Engineer: The target is a rhodanese domain-containing protein from Helicobacter, possibly just one domain of it: MNYSPIHPSSAEPICSANVIALLENTPDIQIIDIRESSDYAVDHIDGAKNFPMQDFASLSQEILAHPQTAYLLHCYSGYTVSVYGSYLVEMGAKNVYYFDESFYELKQALQNHHKQEQ

The starting binder is a nanobody, with each chain numbered sequentially: QVQLVESGGGLVQPGGSLRLSCAASGSISRIPLMGWYRQAPGKQRELVAHIFSDGSTNYADSVKGRFTISRDNAKNTVYLQMNSLKPEDTAVYYCNEFSVSRSPSRPRDHIAHPSWGQGTQVTVSS

Modelled complex:
């Protein structure tokens, strides 16, 4: 397996323990929230773009059109992004990561990191 | 849930043509993404072509200019026209659709499932 030491290959599960390292090593990474727009409107990760899963065709076109861009997908529980991420790799996506925990855990990890930087 | 049945495979000489058909058991007009994949013995399945509901297409580099994917929503069928066939095109060809449904056990999640046909064999040999 020939990984860059700091940039794991696409379709990799990311958890609270390693999401900060991913973001620090990949500063241009695009965070994609596949939850319903109503959930996104209530609360979301700062800077994340919303692509509700029913719009997955347009999201897939976006990702495939930008093979050099890294994407971190997250949903409500982590379940849907694990399945969709595997399908994206089958379609040829190269730099796709998915958050394998809940939206709440993602927010907590990012909030804890922000506090440490103050 | 849509079932997919591939047909049109066979034995063909190099330089020949085949047209694969993927018949769906239901309407494909609202299926956002359908495609053709192939798997040669001992190799991983790879994308050949896919087509979105808006008609836009994408092809693997190895088949560009030789293969054409199309869809006929009235017949609920996706086609793969394969021209200028080469021995390296020998594989089982699978039709695929990708769909989304709501999770009954996680009501704020969606279930994303690819659906696959059983495949049709294409053999390119002199």
């Amino acid at each position: 397996m020939n990984y860059s030491p700091i940039h794991p290959s696409s379709a990799e599960p990311i958890c609270s323990a390693n999401v900060i390292a991913l973001l620090e090593n990949t500063p241009d990474i695009q965070i994609i929230d596949i939850r319903e727009s109503s959930d996104y409107a209530v609360d979301h990760i700062d800077g994340a773009k919303n692509f509700p899963m029913q719009d997955f065709a347009s999201l897939s076109q976006e990702i495939l059109a930008h093979p050099q861009t890294a994407y971190l997908l997250h949903c409500y529980s982590g379940y849907t992004v694990s399945v969709y991420g595997s399908y994206l790799v089958e379609m040829g996506a190269k730099n796709v990561y998915y958050f394998d925990e809940s939206f709440y855990e993602l927010k907590q990890a990012l909030q804890n990191h922000h506090k440490q930087e103050q | 849930q849509v079932q997919l049945v591939e047909s049109g495979g066979g034995l063909v000489q190099p330089g020949g043509s085949l047209r694969l058909s993927c018949a769906a058991s239901g309407s494909i007009s609202r299926i956002p993404l359908m495609g053709w994949y192939r798997q040669a013995p001992g190799k991983q399945r790879e994308l050949v072509a896919h087509i979105f509901s808006d008609g836009s297409t994408n092809y693997a580099d190895s088949v560009k200019g030789r293969f054409t994917i199309s869809r006929d929503n009235a017949k609920n069928t996706v086609y793969l026209q394969m021209n200028s066939l080469k021995p390296e095109d020998t594989a089982v060809y699978y039709c695929n659709e990708f769909s989304v449904s709501r999770s009954p056990s996680r009501p704020r999640d969606h279930i994303a499932h690819p659906s696959w046909g059983q495949g049709t064999q294409v053999t390119v040999s002199s």

Where does it sit?

Analyst: On target helices bearing Phe56, Tyr84, Tyr87 and Met91, and loops bearing Glu36, Met53, Tyr76 and Ser77. The structures and binding effects are predictions, not measurements, and may be mistaken.

Engineer: The binder's CDR3 residue Pro114 rests on target Tyr87. Does tyrosine in its place strengthen binding?

Analyst: No, predicted binding stays roughly where it was. The binder shifts and the tyrosine also reaches target Ser86 and Glu90, without evident benefit. The start remains our reference, which only a better design replaces.

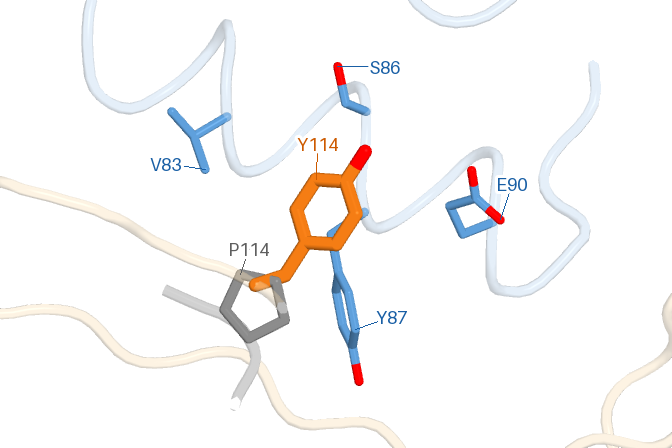
Tyrosine (orange) in place of Pro114 (gray), with target Ser86, Tyr87 and Glu90 (blue). The close-ups each come from a single predicted structure, whose polar contacts are dashed; only those that persist from model to model count as bonds in the text.

Engineer: In CDR1, Leu33 touches target Phe56, Tyr87 and Met91. With valine in its place, is binding tightened or loosened?

Analyst: Seemingly neither, as modelled. Valine loses target Met91, but binder Phe52 picks it up, perhaps compensating.

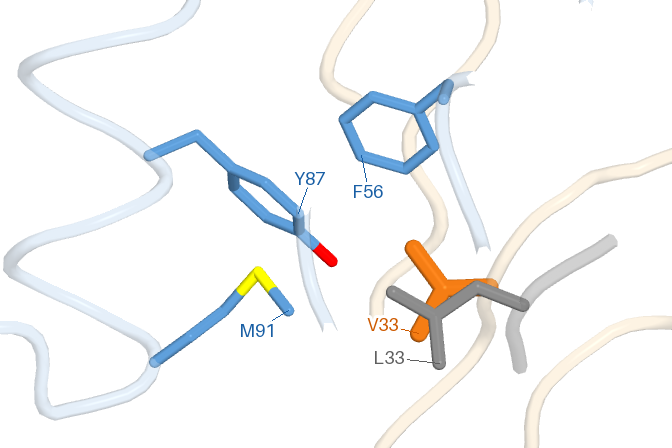
Valine in place of Leu33, with target Phe56, Tyr87 and Met91.

Engineer: In CDR3, Asp109 hydrogen-bonds to target Ser77, His110 contacts target Glu36, Met53 and Thr80, and Ala112 grazes target Thr80 and Val83. Would glycine, tyrosine and leucine, respectively, hurt the grip?

Analyst: Yes, they are expected to weaken it. No reliable pose emerges, so contacts cannot tell us which substitution is responsible.

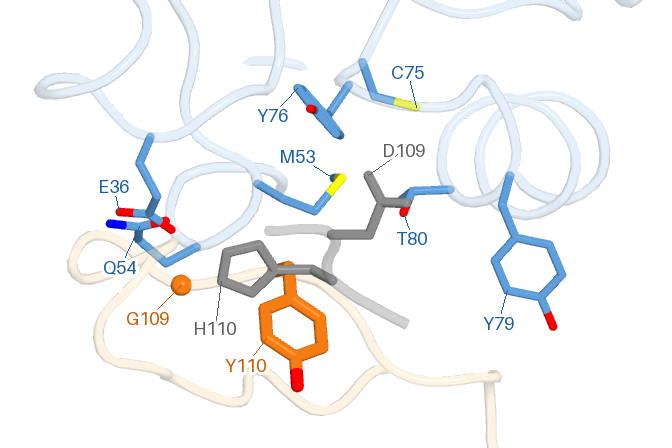
Glycine and tyrosine in place of Asp109 and His110, overlaid on the reference pose, with target Glu36, Met53 and Tyr76.

Engineer: CDR1's Pro32 lies against target Phe56. Is isoleucine in its place likely to strengthen binding?

Analyst: Yes, the predicted gain is large, and this becomes the reference. Isoleucine keeps that contact while the binder shifts, bringing its His50 onto target Tyr87 and its Phe52 onto target Met91, though some other contacts go. Removing proline's rigid ring may let the loop settle better.

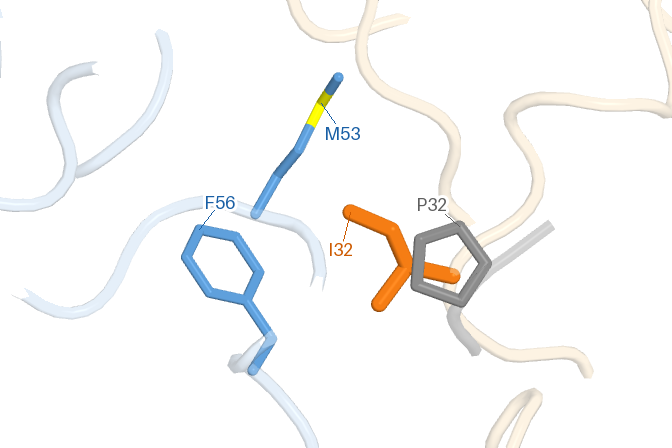
Isoleucine in place of Pro32, overlaid on the new pose, with target Met53 and Phe56.

Engineer: CDR3's Arg106 has no lasting target contact. Does asparagine in its place strengthen the hold?

Analyst: No, computed binding is about the same. Asparagine finds no steady partner either.

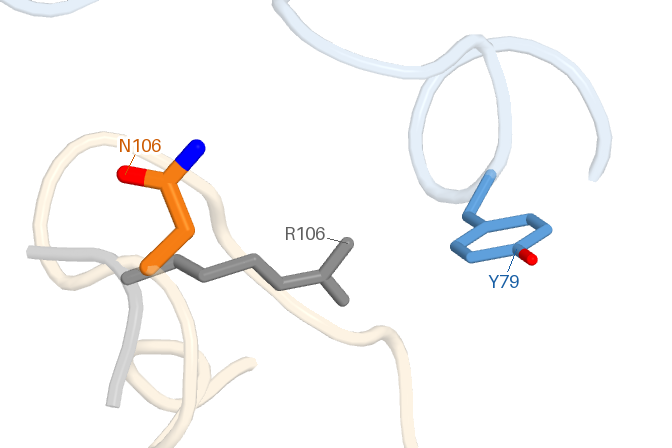
Asparagine in place of Arg106, with target Tyr79.

Engineer: Binder Ile32 touches target Phe56; Phe98 touches target Phe56, Val83, Tyr84 and Tyr87; Arg108 touches target Asp39 and Tyr76. With phenylalanine, leucine and lysine, respectively, is binding tightened or loosened?

Analyst: Neither, by the prediction. Phenylalanine moves to target Met53 and Gln54, leucine keeps the three aromatic partners, and lysine loses a hydrogen bond to target Tyr76. Gains and losses may cancel.

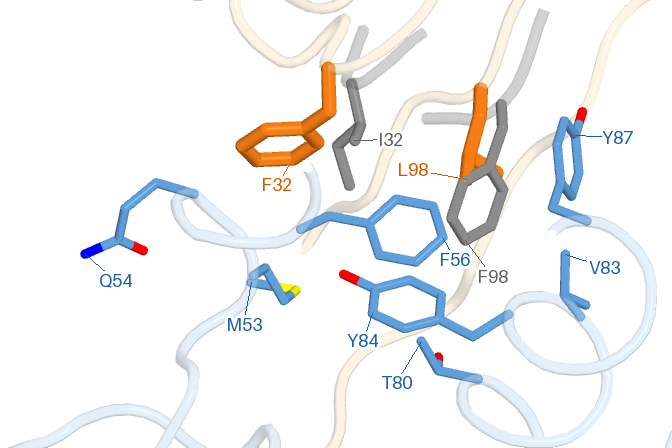
Phenylalanine and leucine in place of Ile32 and Phe98, with target Met53, Phe56 and Tyr87.

Engineer: CDR2's His50 sits against target Tyr87 and Met91. Would glutamine in its place hurt the grip?

Analyst: Yes, predicted binding weakens sharply. Glutamine keeps only Met91, suggesting that histidine's ring matters against the target tyrosine.

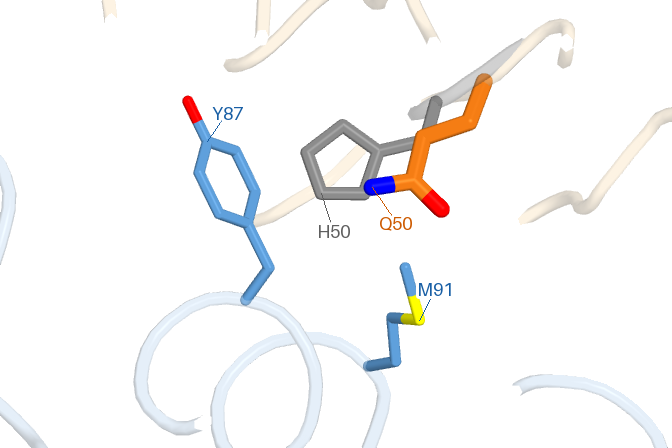
Glutamine in place of His50, with target Tyr87 and Met91.

Engineer: Binder Leu33 touches target Tyr87, Asp109 meets target Tyr76 and Ser77, and Ile111 brushes target Thr80. Are aspartate, glutamate and arginine, respectively, likely to strengthen binding?

Analyst: No, it is predicted to be far weaker, with no dependable pose. A charge in the hydrophobic patch could be costly, but no substitution is isolated here.

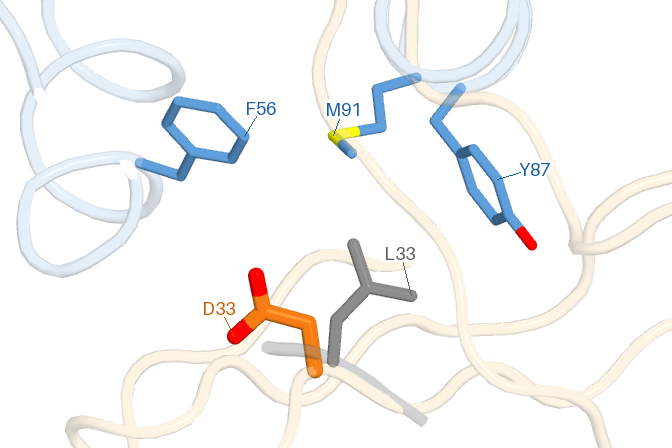
Aspartate in place of Leu33, overlaid on the reference pose, with target Phe56, Tyr87 and Met91.

Engineer: Does glycine alone in place of binder Asp109, beside target Tyr76 and Ser77, strengthen the hold?

Analyst: No, computed binding gets much weaker, and the pose is uncertain. Glycine cannot make the side-chain hydrogen bond and may leave CDR3 too flexible.

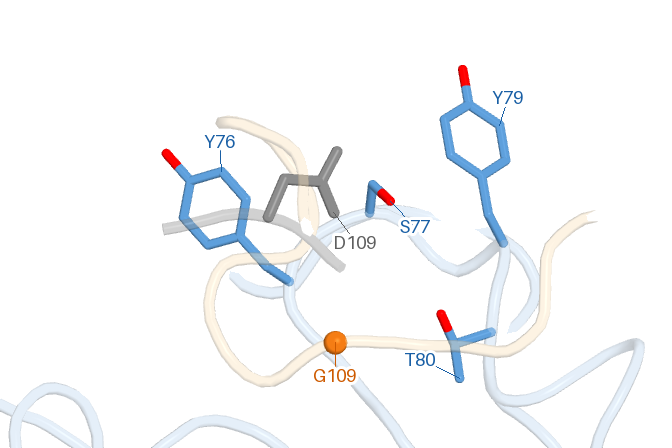
Glycine in place of Asp109, overlaid on the reference pose, with target Tyr76 and Ser77.

Engineer: CDR2's Asn58 touches target Met91, binder Arg106 lacks a steady partner, and binder His110 meets target Glu36, Met53 and Thr80. With leucine, asparagine and tyrosine, respectively, is binding tightened or loosened?

Analyst: Tightened, as modelled, and all three enter the reference. Leucine plausibly suits the nonpolar Met91 better, tyrosine keeps the Glu36 hydrogen bond and Met53 contact, and asparagine skims target Tyr76. Binder Arg30 also gains a salt bridge to target Glu36. The asparagine was neutral alone, but the credit cannot be assigned.

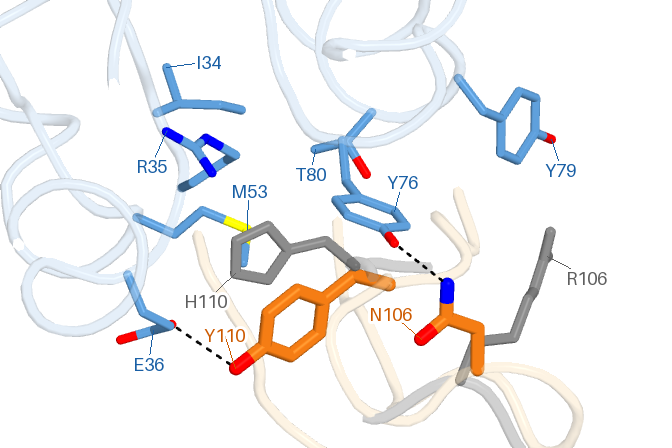
Asparagine and tyrosine in place of Arg106 and His110, with target Glu36, Met53 and Tyr76.

Engineer: Binder His50 touches target Tyr87 and Met91; Phe52 covers target Phe56, Ala57, Ser60 and Met91; Pro114 meets target Val83. Would arginine, asparagine and phenylalanine, respectively, hurt the grip?

Analyst: Yes, weaker binding is expected. In a shifted pose, arginine hydrogen-bonds to target Ala57 and Ser60, asparagine keeps only Ala57, and phenylalanine spreads along the target's Tyr87 helix. Lost hydrophobic packing in CDR2 may outweigh the additions.

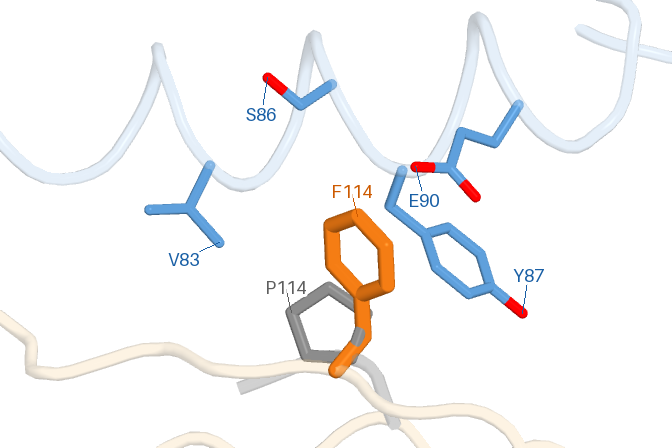
Phenylalanine in place of Pro114, overlaid on the new pose, with target Val83, Ser86, Tyr87 and Glu90.

Engineer: CDR3's Phe98 contacts target Phe56, Val83, Tyr84 and Tyr87. Is leucine alone in its place likely to strengthen binding?

Analyst: Yes, the prediction improves, making this the reference. Leucine gives up Val83 but keeps all three target rings, and may fit among them more easily.

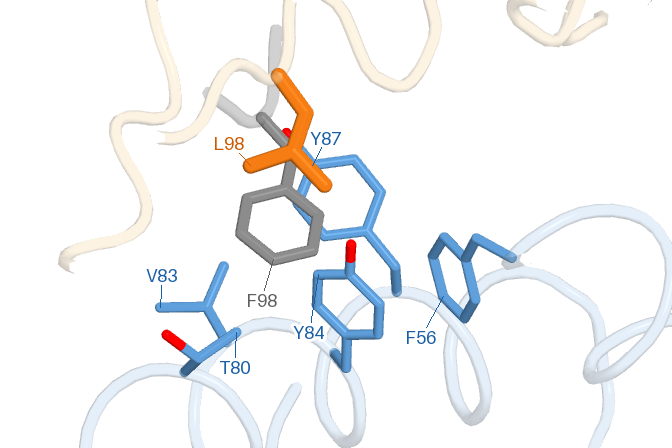
Leucine in place of Phe98, with target Phe56, Val83, Tyr84 and Tyr87.

Engineer: Binder Leu33 touches target Phe56 and Tyr87; Phe52 touches target Phe56, Ala57 and Met91; Ser56 grazes target Ala57. Do tryptophan, tyrosine and asparagine, respectively, strengthen the hold?

Analyst: No, predicted binding gets weaker. Tryptophan keeps both partners, asparagine has no steady one, and binder Tyr52 and Leu58 lose target Met91. Added bulk may disturb neighbouring packing.

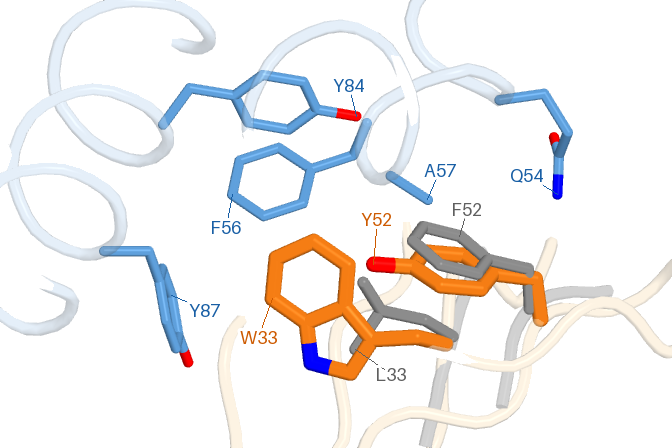
Tryptophan and tyrosine in place of Leu33 and Phe52, overlaid on the new pose, with target Phe56, Ala57 and Tyr87.

Engineer: Binder Asp109 still meets target Tyr76 and Ser77. With leucine in its place, is binding tightened or loosened?

Analyst: Loosened, by the look of the model. Leucine moves to target Glu36 and Met53, where binder Tyr110 loses its packing. Without the Ser77 hydrogen bond, the loop apparently rearranges.

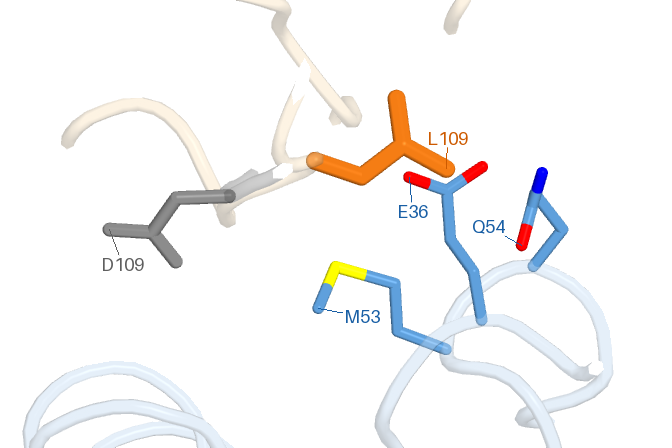
Leucine in place of Asp109, overlaid on the new pose, with target Glu36 and Met53.

Engineer: Would asparagine in place of that same Asp109 hurt the grip?

Analyst: No, binding is expected to hold steady. Asparagine preserves both contacts, so shape and hydrogen bonding seem to matter more than charge.

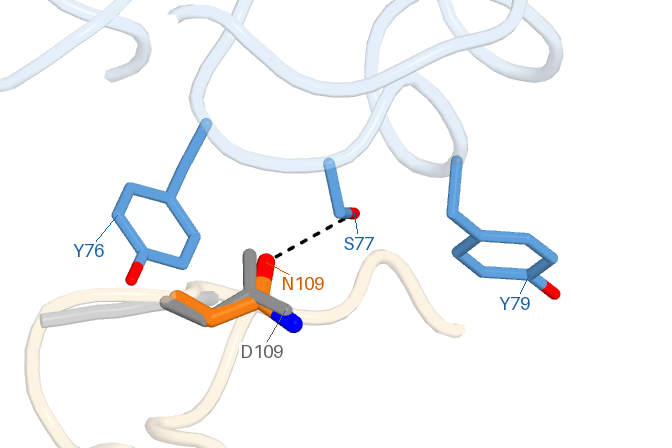
Asparagine in place of Asp109, with target Tyr76 and Ser77.

Engineer: Binder Ile32 touches target Gln54 and Phe56, Ser56 brushes target Ala57, and Leu98 meets target Phe56, Tyr84 and Tyr87. Are valine, threonine and tryptophan, respectively, likely to strengthen binding?

Analyst: No, the predicted loss is large. Valine loses target Gln54, threonine only grazes target Gln61, and tryptophan loses target Tyr84. Tryptophan may be too big, though the others could contribute.

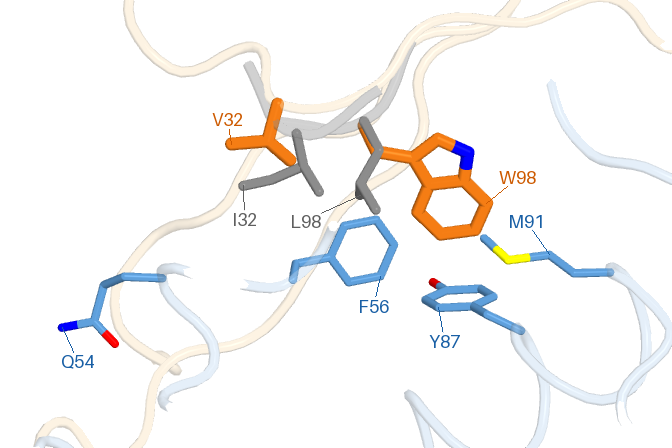
Valine and tryptophan in place of Ile32 and Leu98, overlaid on the new pose, with target Gln54, Phe56 and Tyr87.

Engineer: Binder Leu33 lies against target Phe56 and Tyr87. Does lysine in its place strengthen the hold?

Analyst: No, computed binding gets far weaker. Lysine keeps both contacts and adds target Met91, but burying its charge probably costs more than packing repays.

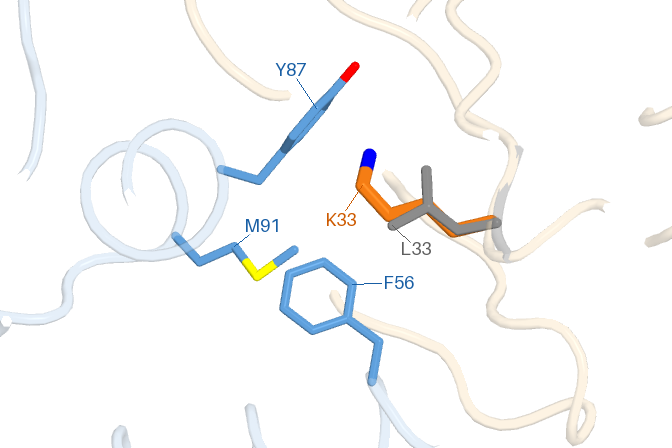
Lysine in place of Leu33, with target Phe56, Tyr87 and Met91.

Engineer: Binder Ile31 makes a backbone hydrogen bond to target Gln54, Leu98 sits among the three target rings, and Val100 touches target Met53. With threonine, glycine and threonine, respectively, is binding tightened or loosened?

Analyst: Greatly loosened, as modelled. Binder Thr31 has no steady contact, while Gly98 and Thr100 scarcely reach the target. Lost hydrophobic packing is a likely cause, though no single substitution can be blamed.

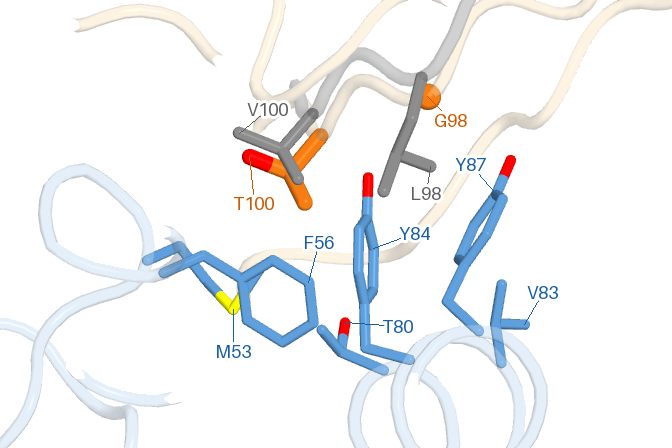
Glycine and threonine in place of Leu98 and Val100, with target Met53, Tyr84 and Tyr87.

Engineer: Which design comes out best overall?

Analyst: The one with isoleucine in place of Pro32, leucine in place of both Asn58 and Phe98, asparagine in place of Arg106 and tyrosine in place of His110. It has a confidently modelled interface and is predicted to bind far better than the start: QVQLVESGGGLVQPGGSLRLSCAASGSISRIILMGWYRQAPGKQRELVAHIFSDGSTLYADSVKGRFTISRDNAKNTVYLQMNSLKPEDTAVYYCNELSVSRSPSNPRDYIAHPSWGQGTQVTVSS

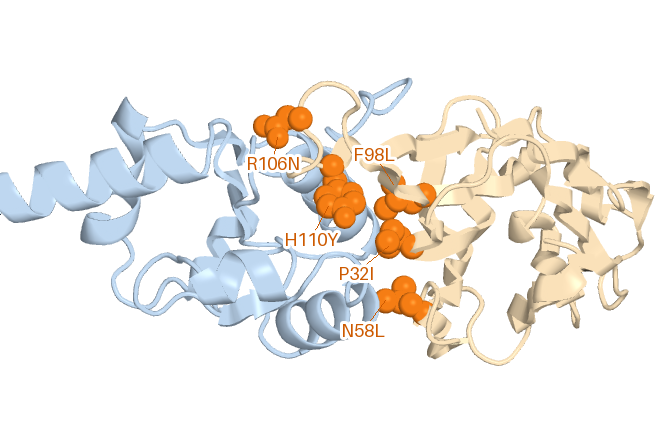
The final complex, with the target pale blue, the binder pale orange and the substituted side chains as orange spheres.

Engineer: What does this target want from a binder?

Analyst: The predictions favor medium-sized hydrophobic side chains against target Phe56, Tyr84 and Tyr87: isoleucine at binder position 32, leucine or valine at 33, and leucine at 98. Beside target Met91 they favor binder His50 and, less certainly, Phe52 and Leu58. At the target's loops, binder position 109 does best with aspartate or asparagine bonding to target Ser77, and tyrosine is accommodated at 110.

They disfavor charge at binder position 33, glutamine at 50, and glycine or leucine at 109. Combined substitutions also caution against glycine or tryptophan at 98 and extra bulk at 33 and 52. Added contacts alone, as at 114, need not improve predicted binding.